Target, the DUF6795 domain-containing protein of Vibrio vulnificus (possibly a single domain of it): MDIFKQKTYDLTPKIHGRIFNHGILAANIEVTLEISALNDTKELKAYTNQNGEFFFEAVSISTIKTPSIFDPKMVSTSLSIKRDLEYKYLWRSYLPGYSIFTFMSENLSNLTCDINSKEKYFIFDAKKKDHDGYEVHTICDLHGALESGYIEN

Starting design, an 89-residue minibinder: MKIKEILKKVLKLVEKYLDDKEFVFKSTDEEIKHLRREIFRKARHEPPSVKNIAFLAFRILRGDDEDLDPEERRKIAKYVKVEIKKYLS

Modelled complex:
């Protein structure tokens, strides 16, 4: 047991997104980042600037504690905006492990969204034979997925 | 499928795993893959307590893809069994 050594658990990468409304850059949109992991929930907020851009710094937790075997070892990430009592999700994922997947960092570093787009699913390659892949739900356009489609209510 | 129906199916598999020492969670089994996907899609809308149970079930259903020794897997399976039964009662 490394009682004097901290371990870093990476939850989300840096986020750089741009929001459109019917193809027009949307300024002053409040974007909420909600992250749940290690029996804790963090909520952060950002606002789009005049170019429709919003930013979040990378989020991690440093601790000397080892997670319990009853910890699900999942990071729940929700990036959203609220419109007329409804949430529009720019990113929803529940990903295993406490390190950042390449598809996550690459897509979140240049996320492009129109708030009028329908919610889609994207499935990313786990690069393991016969693995399910990793699923993300979003109104945004993502790159590098094996499969995508619209979510039916 | 709704989360309750998913958890009922998971319970049957977990009970089989705990009662039959020859039963193995194979990550490539189509029924198990389907349940993992359904958990992923449906559990994210649930309260934290239900999400925790569902994603522990997800870990067990990954079978040979999950880095757990057999003793840890059985401990988690027993916990998941108890918690699902509480939720369904």
């Amino acid at each position: 047991m490394d009682i004097f050594k901290q371990k870093t658990y990476d939850l989300t990468p840096k986020i750089h997104g741009r929001i459109f409304n019917h193809g027009i850059l949307a300024a002053n949109i409040e974007v909420t980042l909600e992250i749940s992991a290690l029996n804790d929930t963090k909520e952060l907020k950002a606002y789009t600037n005049q170019n429709g851009e919003f930013f979040f710094e990378a989020v991690s937790i440093s601790t000397i504690k080892t997670p319990s075997i009853f910890d699900p070892k999942m990071v729940s990430t929700s990036l959203s905006i609220k419109r007329d009592l409804e949430y529009k999700y720019l990113w929803r994922s529940y990903l295993p492990g406490y390190s950042i997947f390449t598809f996550m960092s690459e897509n979140l570093s240049n996320l492009t969204c129109d708030i009028n787009s329908k919610e889609k699913y994207f499935i990313f390659d786990a690069k393991k034979k016969d693995h399910d892949g990793y699923e993300v739900h979003t109104i945004c356009d993502l790159h590098g997925a094996l499969e995508s489609g619209y979510i039916e209510n | 499928m709704k989360i309750k129906e998913i958890l009922k199916k998971v319970l049957k598999l977990v009970e089989k795993y705990l009662d039959d020492k020859e039963f193995v969670f194979k990550s490539t089994d189509e029924e198990i893959k389907h349940l993992r996907r359904e958990i992923f899609r449906k559990a994210r809308h649930e309260p934290p307590s239900v999400k925790n149970i569902a994603f522990l079930a997800f870990r067990i259903l990954r079978g040979d893809d999950e880095d757990l020794d057999p003793e840890e897997r059985r401990k988690i399976a027993k916990y998941v069994k108890v918690e699902i039964k509480k939720y369904l009662s």

The site spans several target strands and their neighboring loops. The binder's helices 3 and 4 cover the target loop from Ile69 to Lys73, while binder Phe40, Arg44, Lys51 and Phe55 gather around target Tyr94, on a strand. From helix 2, binder Arg36 and Arg41 form salt bridges with target Asp132 and Glu135, respectively.

Every structure and every effect on binding described here is computed, not measured. Each variant is made from the best design so far, called the parent, and compared with it.

## Variant 1: R44F

R44F leaves predicted binding essentially unchanged. Binder Arg44, in the loop after helix 2, hydrogen-bonds with target Tyr94 and His137 but lies near the like charge of target Arg92. Phenylalanine rests against target Ser78 and Arg92, and the binder shifts, losing the salt bridge from its Arg41 to target Glu135. Relief of repulsion may offset the lost polar contacts. The parent is retained.

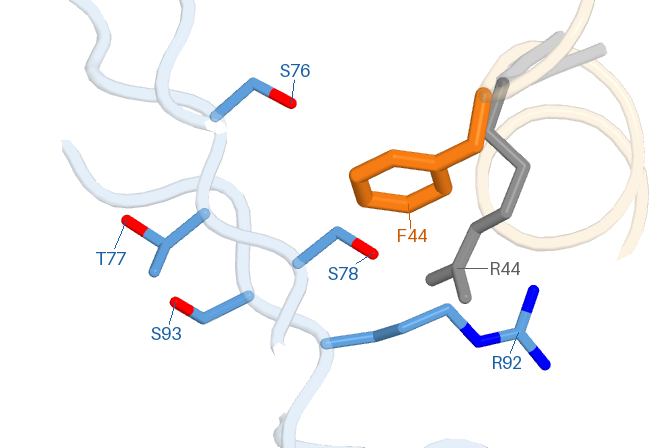
R44F, with the old binder laid onto the new pose, showing the old side chain in gray, the new one in orange, and target residues including Ser78 and Arg92 in blue. These views use one predicted model apiece and draw its polar contacts as dashes; the discussion ignores those that don't recur across predictions.

## Variant 2: R44Y

The calculation has no clear preference between R44Y and the parent, which is kept. Tyrosine removes the charge at this loop position while retaining a group that can hydrogen-bond. The variant cannot be placed reliably on the target, so what replaces the arginine's contacts is unknown.

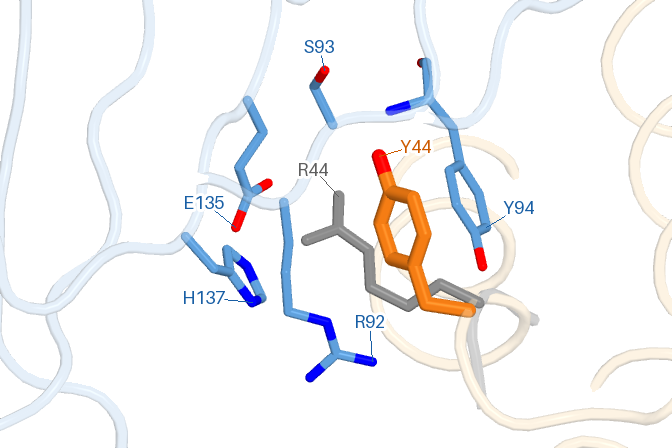
R44Y laid onto the parent's pose, beside target Arg92, Tyr94 and His137.

## Variant 3: A43F

A43F, in helix 2, brings neither a predicted gain nor a loss. Neither alanine nor phenylalanine makes steady contact with the target. The pose shifts, bringing binder Phe40 against target His137 and breaking the hydrogen bond from binder His45 to target Arg92, but the added ring finds no partner. The change is not kept.

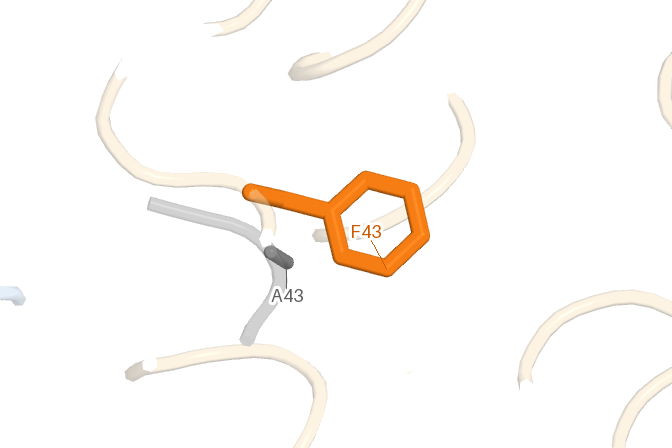
A43F, with no target residue close enough to be drawn.

## Variant 4: K75I

With K75I, predicted binding is about the same, and the parent stands. Binder Lys75, in helix 4, lies against target Ile69, whereas isoleucine meets the adjacent Phe70. This looks like an even exchange of nonpolar contacts along the same target loop.

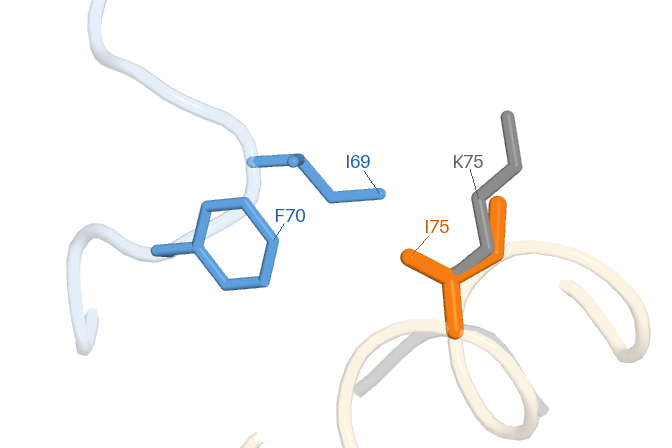
K75I beside target Ile69 and Phe70.

## Variant 5: R37M

R37M is predicted to diminish binding and is discarded. Binder Arg37, in helix 2, only grazes target Ile123 and Glu135, and the variant has no dependable pose, so the contacts explain little. One possibility is that a positive charge near the target's acidic residues helps even without a close pairing.

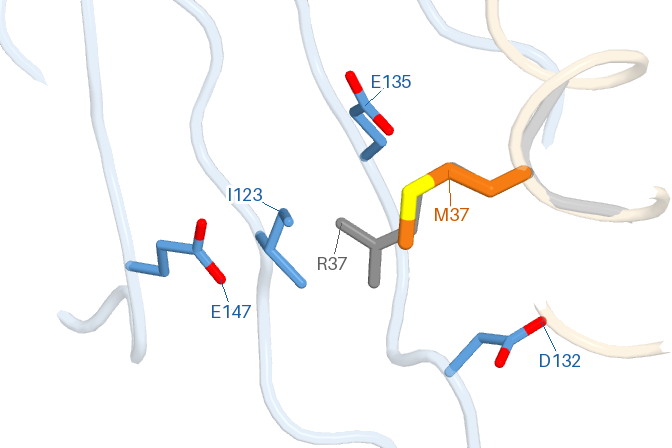
R37M laid onto the parent's pose, near target Ile123, Asp132 and Glu135.

## Variant 6: P47S

Predicted binding is effectively unchanged by P47S. Serine allows more backbone freedom than proline, but neither residue engages the target steadily from this binder loop. Contacts gained and lost elsewhere appear to cancel, and proline stays.

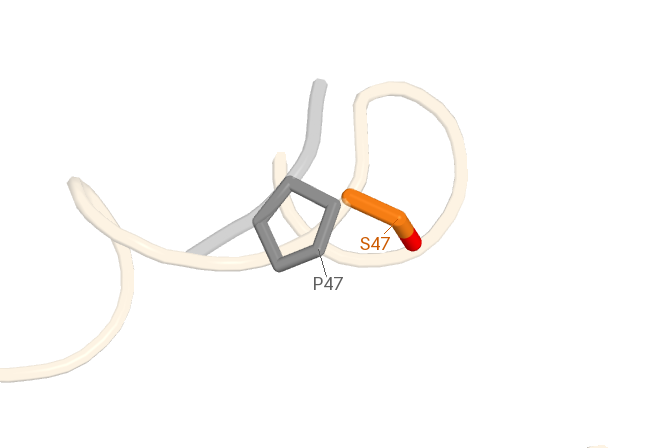
P47S, with no target residue near enough to show.

## Variant 7: Y79F

Y79F is roughly neutral in the calculation and is not adopted. Both rings sit against target Phe70 from helix 4 of the binder. Since the change removes only a hydroxyl group, the ring is probably what supplies this contact.

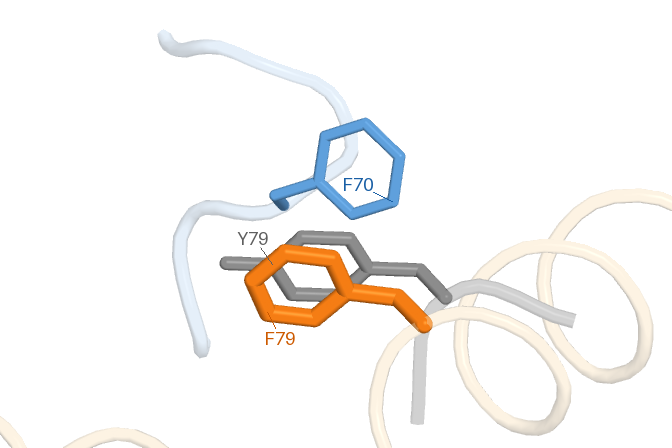
Y79F next to target Phe70.

## Variant 8: K33F

K33F gives a predicted loss. Binder Lys33, in helix 2, lies against target Asp132, and the variant's placement is uncertain. A flexible, positive side chain plausibly suits this acidic target loop better than a bulky nonpolar ring does. Lysine is retained.

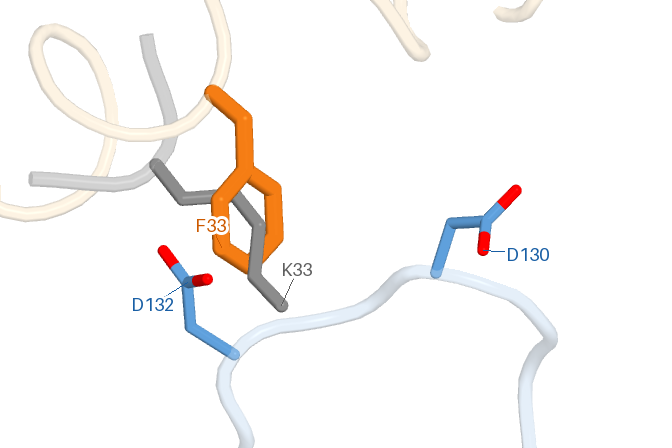
K33F with target Asp130 and Asp132.

## Variant 9: D65N

D65N makes no appreciable difference to predicted binding. It removes a negative charge from a binder loop while preserving the side chain's size. Neither residue holds a lasting contact with the target, which fits the outcome, and the parent remains.

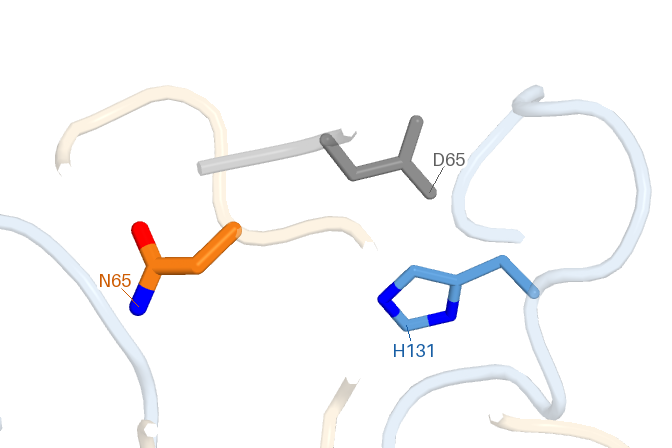
D65N near target His131.

## Variant 10: A43M

A43M produces a large predicted gain and becomes the parent. Where alanine had no steady partner, methionine reaches from helix 2 to target Tyr94. Nearby, binder Phe40 gains contact with target Arg92 and Ser93, including a backbone hydrogen bond to Arg92. Binder His45 gives up its hydrogen bond to that arginine, and binder Glu72 leaves target Ile69.

Phenylalanine at position 43 brought no benefit, so nonpolar bulk alone seems insufficient. The flexible, unbranched methionine may fit against the target tyrosine in a way that a rigid ring cannot, helping the helix settle on the strand.

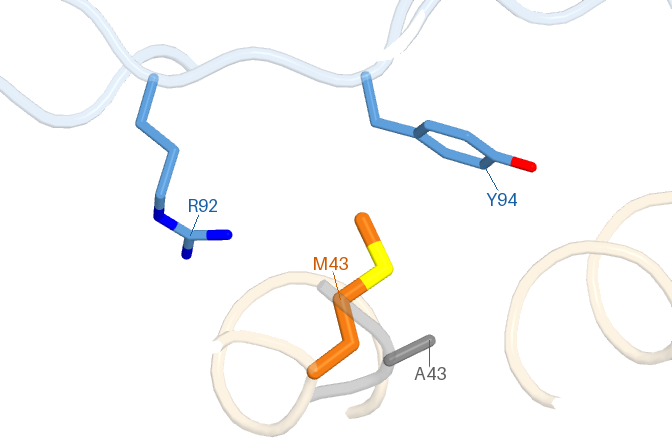
A43M beside target Arg92 and Tyr94.

## Variant 11: F40E

F40E is strongly disfavored by the calculation and is dropped. In the new parent, binder Phe40 in helix 2 lies across target Arg92, Ser93, Tyr94 and His137. Glutamate might seem a natural partner for the arginine, but no trustworthy pose emerges. The likely costs are lost nonpolar packing and a charge placed where it is partly shielded from water.

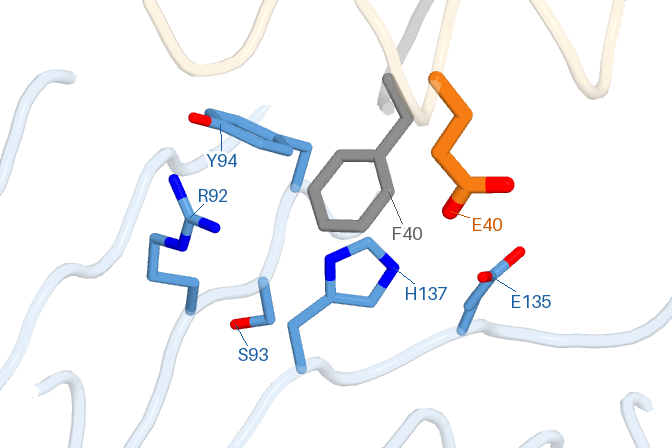
F40E among target Arg92, Tyr94, Glu135 and His137.

## Variant 12: R41F

R41F is predicted to destabilize the complex, so arginine stays. In this parent, binder Arg41 in helix 2 only brushes target Arg92, Tyr121 and His137. Phenylalanine makes firmer contact with the histidine, but binder Ile76 loses touch with target Phe70. That loss, or the removal of a positive charge near the target's acidic residues, may outweigh the new packing.

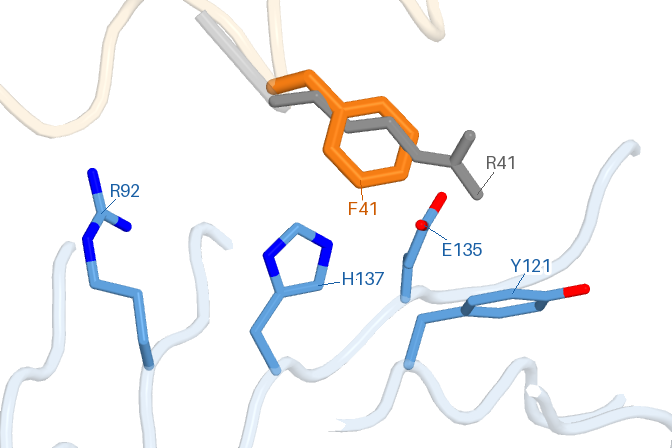
R41F with target Arg92, Tyr121, Glu135 and His137.

## Variant 13: R44F

When R44F is made in the parent carrying Met43, predicted binding is reduced. Binder Arg44 now forms a salt bridge with target Glu119, which it lacked in the starting design. Phenylalanine again meets target Ser78 and Arg92 but cannot replace that pairing, and binder Phe40 loses its backbone hydrogen bond to target Arg92. A change that was once neutral probably costs more because the arginine has acquired a new role. It is not carried forward.

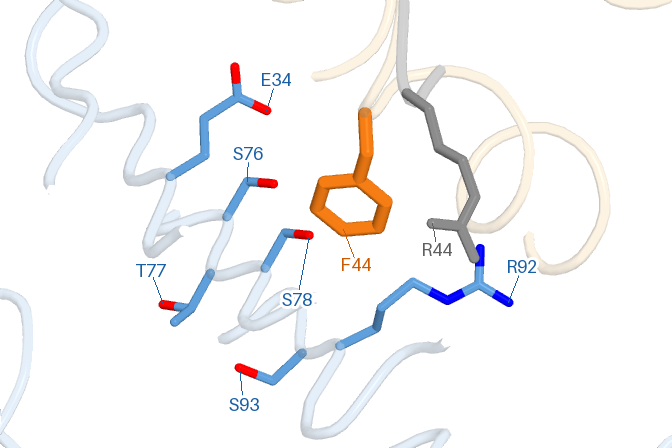
R44F, with the old binder laid onto the new pose, near target Ser76, Ser78 and Arg92.

## Variant 14: F55M

The calculation disfavors F55M. Binder Phe55, in helix 3, rests on target Met74 and Tyr94. Methionine keeps both partners, reaches target Pro72 and adds a backbone hydrogen bond to Tyr94, so the contacts do not account for the loss. The flat ring may simply fit this surface better, and it is kept.

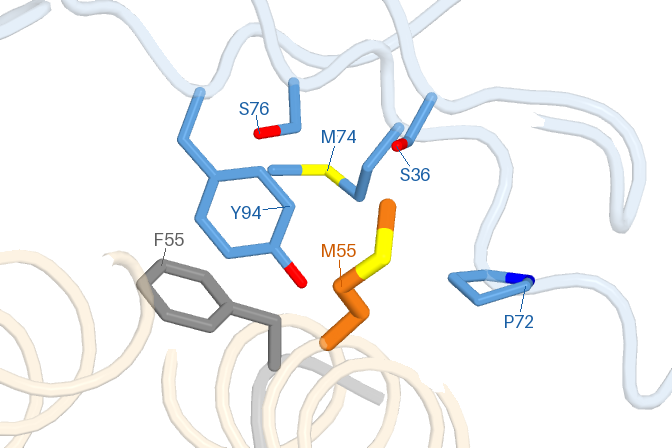
F55M, with the old binder laid onto the new pose, beside target Pro72, Met74 and Tyr94.

## Variant 15: F40L

F40L is predicted to boost binding, and it joins A43M in the parent. Leucine keeps only the contact with target Tyr94, giving up those with Arg92, Ser93 and His137. Its binder neighbors gain, however: Lys33 hydrogen-bonds to the backbone of target Asp130, Arg41 meets target Tyr121, and Arg44 makes a backbone hydrogen bond to target Arg92. Taken with F40E, this suggests that position 40 should stay nonpolar, and that a smaller side chain lets the surrounding residues seat better.

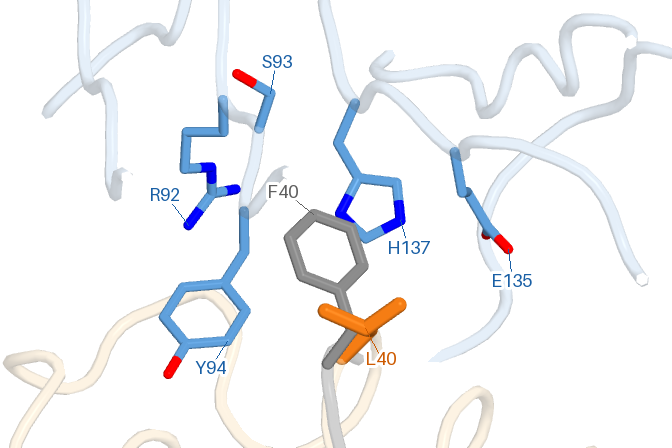
F40L among target Arg92, Ser93, Tyr94 and His137.

## Variant 16: R44W

R44W causes a large predicted loss and is set aside. In the parent, binder Arg44 pairs with target Glu119, hydrogen-bonds with target Arg92 and Asn153, and lies along target Ile151. Tryptophan trades this network for packing against target Arg92, Ser93 and His137. The binder also shifts, separating its Lys51 from target Tyr94 and its Asn52 from target Pro72. The large ring apparently both removes useful polar contacts and disturbs helix 3.

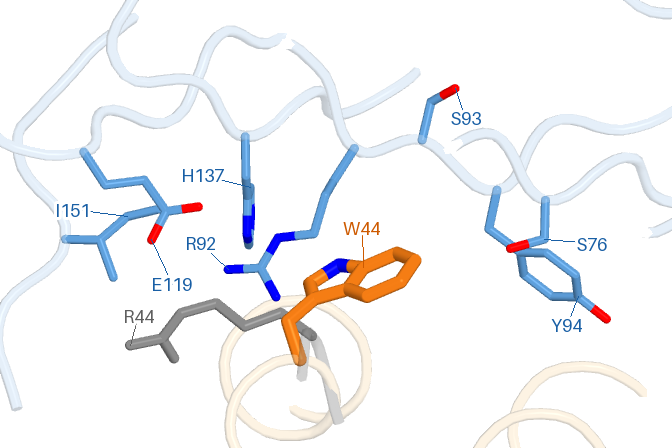
R44W with target Arg92, Tyr94, Glu119, His137 and Ile151.

## What the target asks of a binder

The best design overall carries A43M and F40L: MKIKEILKKVLKLVEKYLDDKEFVFKSTDEEIKHLRREILRKMRHEPPSVKNIAFLAFRILRGDDEDLDPEERRKIAKYVKVEIKKYLS

Its predicted binding is greatly improved over the start, although the modelled interface is only moderately confident.

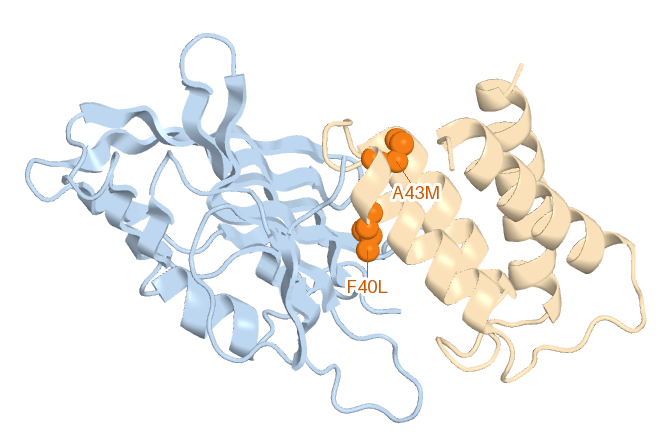
The whole final complex, with the target in pale blue, the binder in pale orange, and the side chains changed by F40L and A43M as orange spheres.

The predictions favor nonpolar side chains of particular shapes around target Tyr94: leucine at binder position 40, methionine at 43 and phenylalanine at 55. Met43 touches the tyrosine when first introduced but is not a steady contact in the final model, so its benefit may be partly indirect. Binder Lys51 and Asn52 add hydrogen bonds to the same tyrosine. At target Ile69 and Phe70, binder Leu56, Ile76 and Tyr79 supply further nonpolar packing, and this region tolerates K75I and Y79F.

Along the target's acidic residues, the calculation prefers long, positive side chains. In the final model, binder Lys33 and Arg36 meet target Asp132, binder Arg37 and Arg41 pair with target Glu135, and binder Arg44 pairs with target Glu119 despite the nearby target Arg92.

The predictions argue against glutamate at binder position 40, methionine at 37 or 55, and phenylalanine at 33 or 41. They also disfavor an aromatic ring at 44 once the arginine there has a salt bridge. They favor a binder with a closely fitted nonpolar center and positive side chains beside it.